Designing a small binder for a PepSY domain-containing protein

The chemical problem at this site was that oily and charged groups lay side by side. Tryptophan, leucine and valine shared a surface with two arginines and a glutamate, so a binder had to cover the former without stranding the latter away from water.

The target sequence: MKKKMFVLSLGAGALMLAAHAASAQSRNCAEHSQVVERLADRWGESRQSMGLAANNSVIEVFASLETGTWTITVTEPGGPTCLVASGQAYQVLAEALPNTDAPA

The starting design, a 69-residue minibinder: SEEFLAALLKSPNFPADFGRFAKLFDIFTGPSDEEQIRFFEELARLAERLGYPERAEFIRRFVDRIRAS

Here is the predicted structure of the unmutated complex.
């Protein structure tokens, strides 16, 4: 049973490597400047907003107002920029905070 | 895999699903424009073999945009 024995011989090492690769592959990540530049230049998606999350990760929202496509990323301190979500039909909301300015 | 690509080409939401795939492929897998052109030209040929000539043409128009950029 050469194939079974060959697979079993590869299985321990290959399984561990596949688990590591699957973990890395399940996070679609790239260098931040590459992500920002490519979204803007190829896909027309400019940064719309950003926020600091727990653990000091930065969440960024990119969108194209022309196509309506959008992308959300997370970047851990010192780490790569990883995809969180992507979709269509992006809407810019022009909601102001409740008006606290007294009219003159 | 070829099974994943066939499912993508057969998707009932093909234009949107293709667009999401192409964006992620471009940004997060790191192929050069030449590599992308070769890949998507082969994908268009696969679409024709699977019986989706309109989707093949859609992919070829995307390739033309890569070449123009």
């Amino acid at each position: 049973m050469k194939k079974k024995m060959f697979v079993l011989s590869l299985g321990a090492g290959a399984l561990m490597l596949a688990a590591h690769a699957a973990s890395a592959q399940s996070r679609n990540c790239a260098e931040h400047s590459q992500v920002v530049e490519r979204l803007a230049d190829r896909w027309g998606e400019s940064r719309q907003s950003m926020g600091l999350a727990a653990n000091n990760s930065v969440i960024e929202v990119f969108a194209s107002l022309e196509t309506g496509t959008w992308t959300i990323t997370v970047t851990e301190p010192g780490g790569p920029t990883c995809l969180v979500a992507s979709g269509q039909a992006y809407q810019v909301l022009a909601e102001a905070l409740p008006n606290t300015d007294a009219p003159a | 895999s070829e099974e994943f690509l066939a499912a993508l080409l057969k998707s009932p939401n093909f234009p949107a699903d293709f667009g999401r795939f192409a964006k992620l492929f471009d940004i997060f897998t790191g192929p050069s424009d030449e590599e992308q052109i070769r890949f998507f030209e082969e994908l268009a040929r696969l679409a024709e073999r699977l019986g989706y000539p309109e989707r093949a043409e859609f992919i070829r128009r995307f390739v033309d945009r890569i070449r123009a950029s």

Every structure and outcome here came from a computer prediction, with nothing measured at the bench.

At the outset, the binder's second helix lay against the target's Val35, Arg38, Leu39, Arg42 and Trp43. Each mutant was built on the working design, the best so far, and compared with it.

Mutant 1. Arg20→Leu + Asp26→Thr + Phe28→Trp greatly weakened predicted binding. No reliable pose emerged, so only the old contacts offered clues. In the second helix, Asp26 had formed salt bridges with the target's Arg38 and Arg42, which neutral threonine cannot do. Phe28 had nestled against target residues including Val35 and Leu83, where tryptophan may have been too bulky. Arg20 had made little contact.

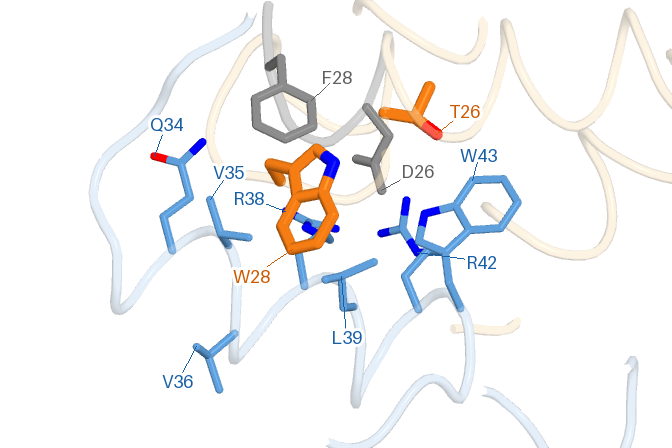
Phe28→Trp and Asp26→Thr laid onto the earlier pose near the target's Val35, Arg38 and Arg42, with old side chains gray, new ones orange and target residues blue. The close-ups each come from a single predicted structure, whose polar contacts are dashed; the text counts only contacts that most of the models share.

Mutant 2. The Ala22→Ser + Lys23→Asn + Asp26→Asn change badly hurt modelled binding, again leaving no trustworthy pose. Lys23 had paired with the target's Glu45 and hydrogen-bonded to Thr71 and the Trp70 backbone. The asparagines removed two charges with partners on the target, while serine made Ala22's contact with target Trp43 more polar. Any of these could have contributed.

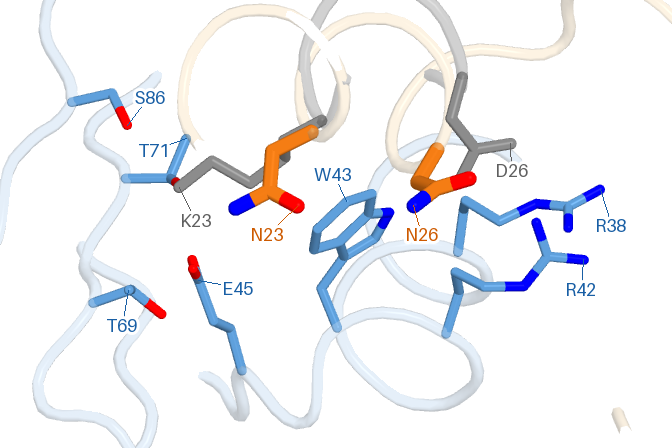
Lys23→Asn and Asp26→Asn laid onto the earlier pose near the target's Arg38, Arg42 and Glu45.

Mutant 3. The binder bearing Arg20→Tyr + Lys23→Leu + Ile27→Trp was predicted to engage the target far less tightly than the working design. Its placement was uncertain. Leucine could mimic lysine's greasy stem but not its charged tip, and tryptophan may have overfilled Ile27's seat among the target's Val35, Arg38, Leu39 and Trp43.

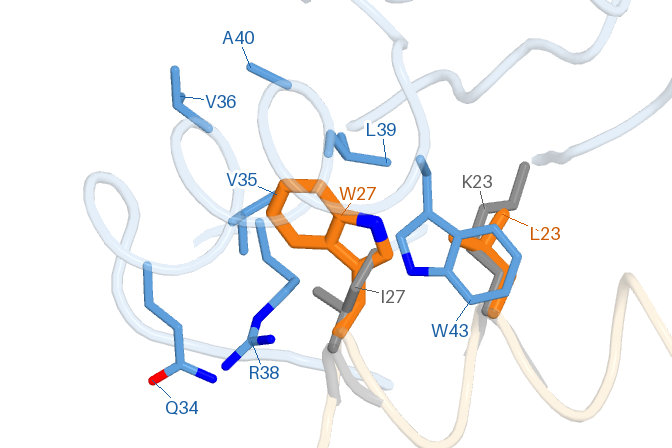
Ile27→Trp and Lys23→Leu laid onto the earlier pose near the target's Val35, Leu39 and Trp43.

Mutant 4. Ala16→Pro + Lys23→Glu + Phe62→Met sharply weakened computed binding, and no dependable pose was found. Glutamate at position 23 would be expected to repel the target's Glu45. The binder also gave up the fourth-helix ring that had touched target Trp43, and proline might have distorted the second helix beside target Gln88.

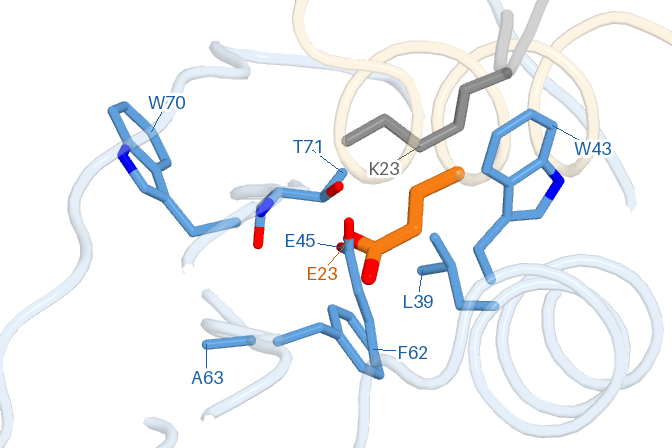
Lys23→Glu laid onto the earlier pose near the target's Trp43, Glu45 and Thr71.

Mutant 5. The Ala16→Gly + Arg20→Gly + Ser69→Gly change hurt predicted binding. The binder shifted, and Gly16 replaced alanine's packing against target Gln88 with a backbone hydrogen bond. The other two positions had little contact to lose, and the binder's Arg65 and Ile66 even gained contacts with target Arg42. Perhaps two flexible glycines loosened the second helix.

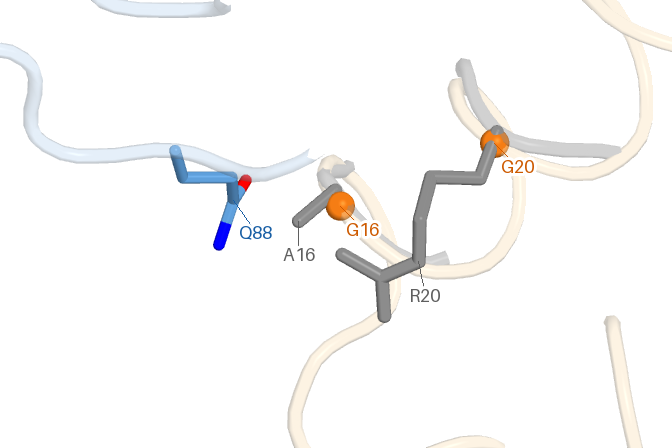
Ala16→Gly and Arg20→Gly near the target's Gln88, with the old binder laid onto the new pose.

Mutant 6. The binder bearing Leu24→Ile + Leu46→Ala was expected to hold the target more tightly, and became the working design. Ile24 kept leucine's contact with target Leu83 and added Ala21, while position 46, in the third helix, made no lasting contact before or after. The pose shifted, bringing the binder's Phe4, Leu5 and Phe21 onto the target's Ala18 and Ala22. That broader nonpolar contact plausibly helped, though neither swap could be credited alone.

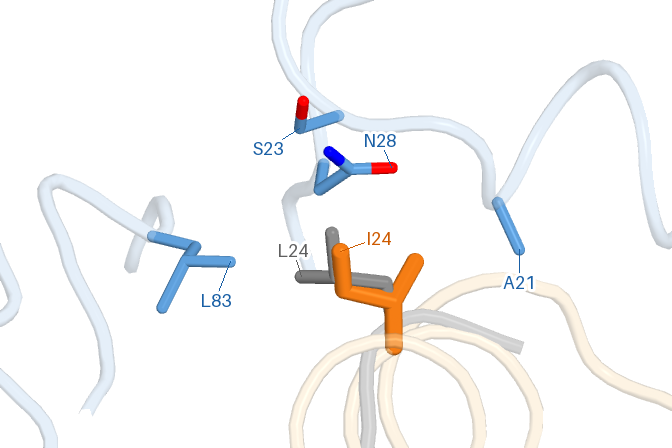
Leu24→Ile near the target's Ala21 and Leu83, with the old binder laid onto the new pose.

Mutant 7. Pro15→Asp + Thr29→Gly + Pro31→Leu improved modelled binding, and all three were carried forward. In the loop after the second helix, Gly29 gave up threonine's contact with target Leu17, but Leu31 settled against Leu17, His20 and Ala21, where proline had only grazed Leu17. Asp15 made no stable contact. The third helix gained contacts with target Ser9 and Ala14, while a few others disappeared. Leucine's longer reach was one plausible contributor.

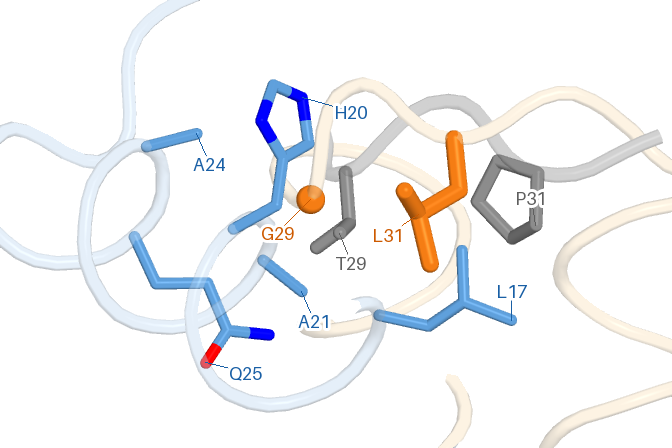
Thr29→Gly and Pro31→Leu near the target's Leu17, His20 and Ala21.

Mutant 8. The Glu2→Ala + Asp17→Glu change was about neutral for predicted binding and was not kept. In the first helix, Glu2 had rested on target Leu8, whereas alanine only brushed Leu15. The binder's Ala46 also lost Leu8, and position 17 had no regular partner either way. These peripheral contacts apparently mattered little.

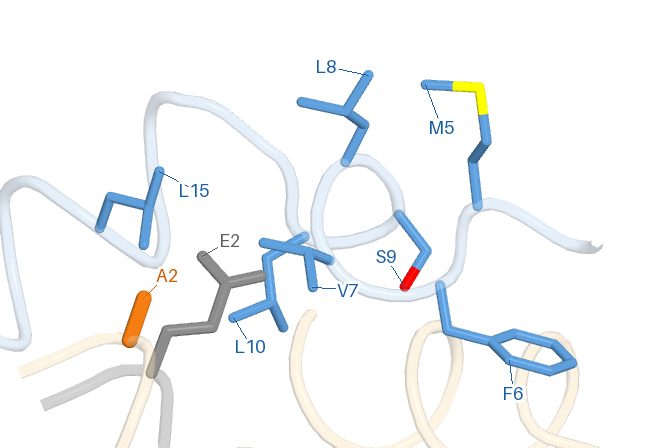
Glu2→Ala near the target's Leu8 and Leu15.

Mutant 9. The binder bearing Glu3→Leu + Ala6→Val + Phe28→Leu engaged the target far less tightly in the model. The first-helix swaps changed little locally: Leu3 stayed clear of the target and Val6 still touched its Leu8. Leu28 retained the target's Asn28, Cys29 and Ala30 but lost Leu83, suggesting that phenylalanine's ring spanned the site better. The binder's Leu31 and Arg65 each lost a contact too.

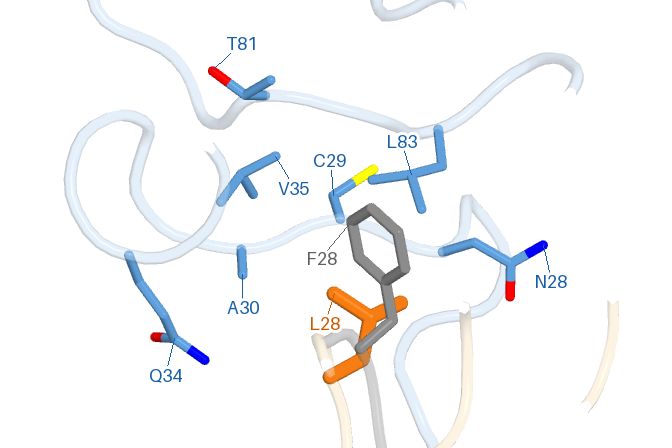
Phe28→Leu near the target's Asn28, Cys29, Ala30 and Leu83.

Mutant 10. Phe25→Met + Gln36→Leu + Leu43→Phe improved computed binding, giving a new working design. Met25 sat on target Ala21 as phenylalanine had, while Leu36 and Phe43, in the third helix, only skimmed target Arg42 and Leu10. The binder's Ala16 regained target Gln88, but Ala6 and Leu31 lost contacts. The contacts did not explain the gain.

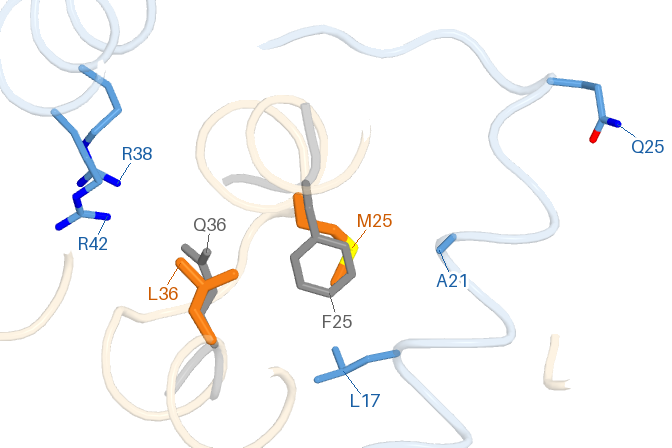
Phe25→Met and Gln36→Leu near the target's Ala21, Arg38 and Arg42.

Mutant 11. The Glu42→Phe + Ile66→Tyr change hurt predicted binding. In the third helix, Phe42 touched target Met16 in place of Ala14, and in the fourth, Tyr66 added a hydrogen bond to target Arg42. But the binder moved, gaining some contacts while Asp26 lost its packing against Arg42 and Leu31 left target Leu17. The larger rings may have disturbed the existing fit.

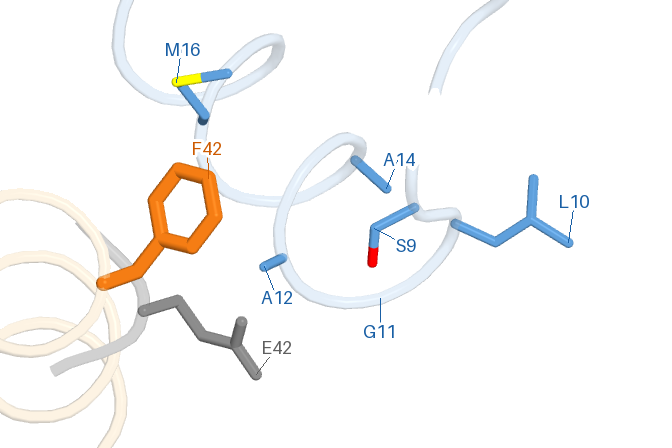
Glu42→Phe near the target's Ala14 and Met16.

Mutant 12. The binder bearing Leu5→Glu + Ala22→Leu + Ile66→Tyr was predicted to bind much less tightly. Charged Glu5 abandoned leucine's nonpolar contact with target Ala18. Leu22 and Tyr66 still met target Trp43 and Arg42, respectively, but the pose shifted, and Lys23 and Asp26 lost their packing on target Leu39 and Arg38. Extra bulk at position 22 may have pried the helix away.

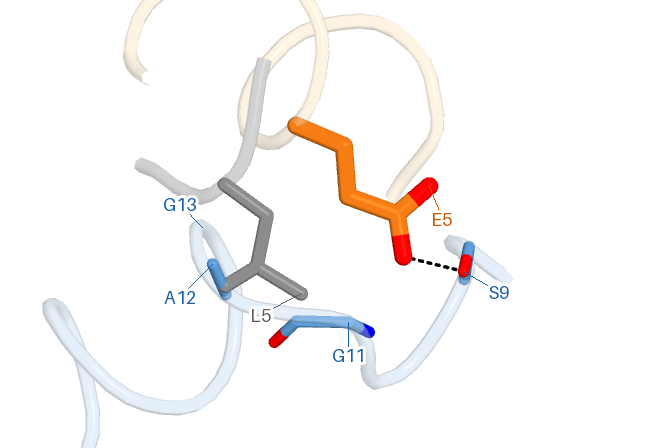
Leu5→Glu near the target's Ser9 and Gly11, with the old binder laid onto the new pose.

Mutant 13. Ala22→Val + Leu50→Glu + Phe62→Trp greatly weakened modelled binding. Glu50, in the third helix, lost leucine's hold on target Val7. Val22 and Trp62 both stayed on target Trp43, yet the binder shifted and Lys23 lost target Leu39 and Ser86. Crowding around Trp43 was one possible cause, and a charge facing valine another.

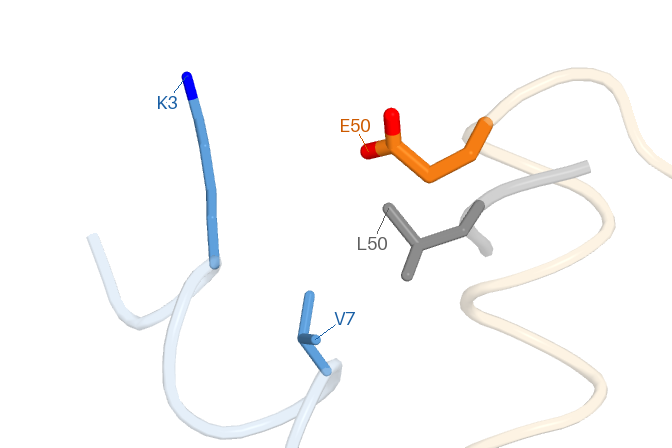
Leu50→Glu near the target's Lys3 and Val7.

Mutant 14. The Asp26→Glu + Leu31→Gln + Phe39→Tyr change badly hurt computed binding. In a shifted pose, Glu26 kept the target's Arg42 and Trp43 but lost Arg38, hinting that length mattered as well as charge. Gln31 left target Leu17, and Tyr39 lost the third helix's phenylalanine contacts with target Ala14, Leu17 and Ala18. Both had added polar groups near an oily patch.

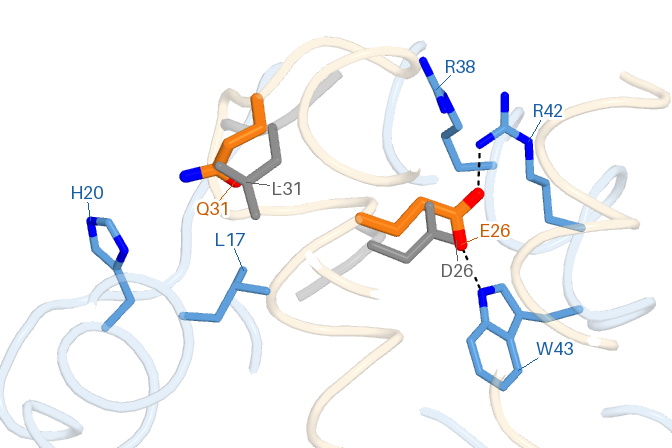
Asp26→Glu and Leu31→Gln near the target's Leu17, Arg38 and Arg42.

Mutant 15. The binder bearing Met25→Leu + Asp26→Phe + Arg65→Ile was expected to engage far less tightly, and had no credible pose. Met25 and Arg65 had touched target Ala21 and Arg42, respectively. The likeliest problem was Phe26, which could supply neither aspartate's two salt bridges nor its hydrogen bond to target Trp43.

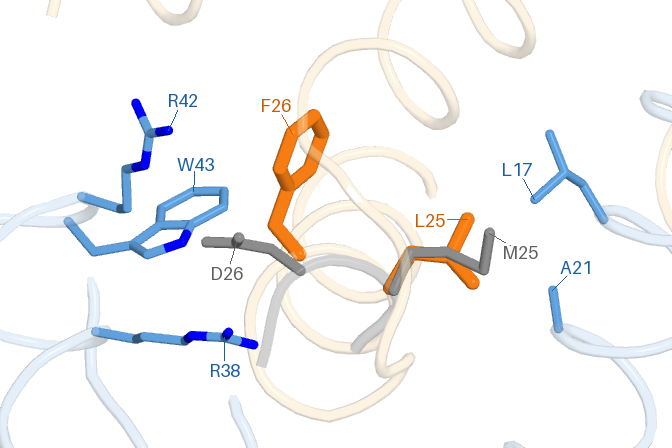
Asp26→Phe and Met25→Leu near the target's Ala21, Arg38, Arg42 and Trp43.

Mutant 16. Leu5→Ile + Asp33→Leu severely weakened predicted binding. In the third helix, Asp33 had bridged the target's Arg38 and Arg42, and leucine held neither. Ile5 also lost target Ala18, so the blame could not be divided, but the arginines probably missed their second acidic partner.

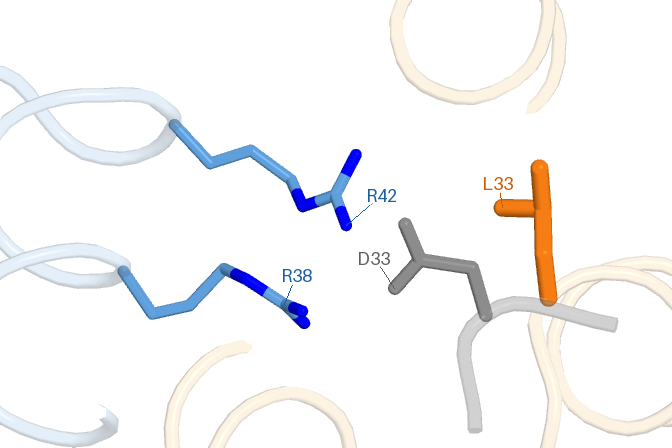
Asp33→Leu near the target's Arg38 and Arg42.

The best design was mutant 10, combining Leu24→Ile + Leu46→Ala, Pro15→Asp + Thr29→Gly + Pro31→Leu, and Phe25→Met + Gln36→Leu + Leu43→Phe. It was predicted to bind far better than the starting design, with a confidently modelled interface.

Its sequence: SEEFLAALLKSPNFDADFGRFAKIMDIFGGLSDEELIRFFEEFARAAERLGYPERAEFIRRFVDRIRAS

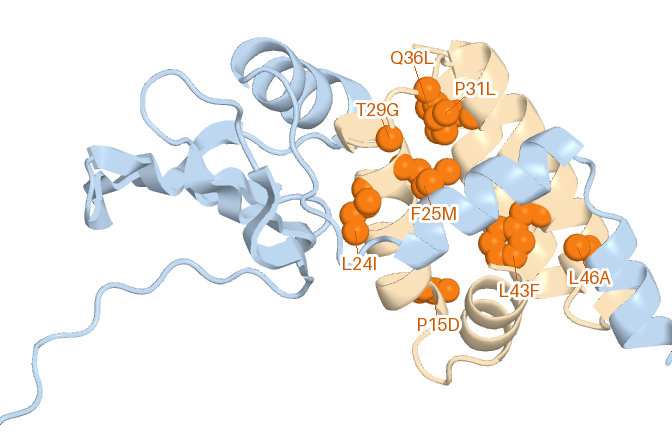
The whole final complex, with the target pale blue, the binder pale orange and side chains that differ from the start as orange spheres.

So what did this target want? Swaps always came in groups, so the lessons for single positions remain inferences. The predictions favored short acids at binder positions 26 and 33, facing the target's Arg38 and Arg42, and lysine at 23, reaching its Glu45. Around those charges they favored a close nonpolar fit: small Ala22 and aromatic Phe62 on target Trp43, Ile27 against Val35 and Leu39, and Ile24 and Phe28 on Leu83. Further out, the binder's Leu5, Met25, Leu31, Phe39 and Leu50 covered the target's oily stretch from Val7 to Ala21.

The predictions disfavored removing or reversing the paired charges, enlarging side chains around target Trp43, resizing Phe28, adding glycines to the second helix, and making the main nonpolar contacts polar. The gains came with swaps around the core that left the charge pairs in place.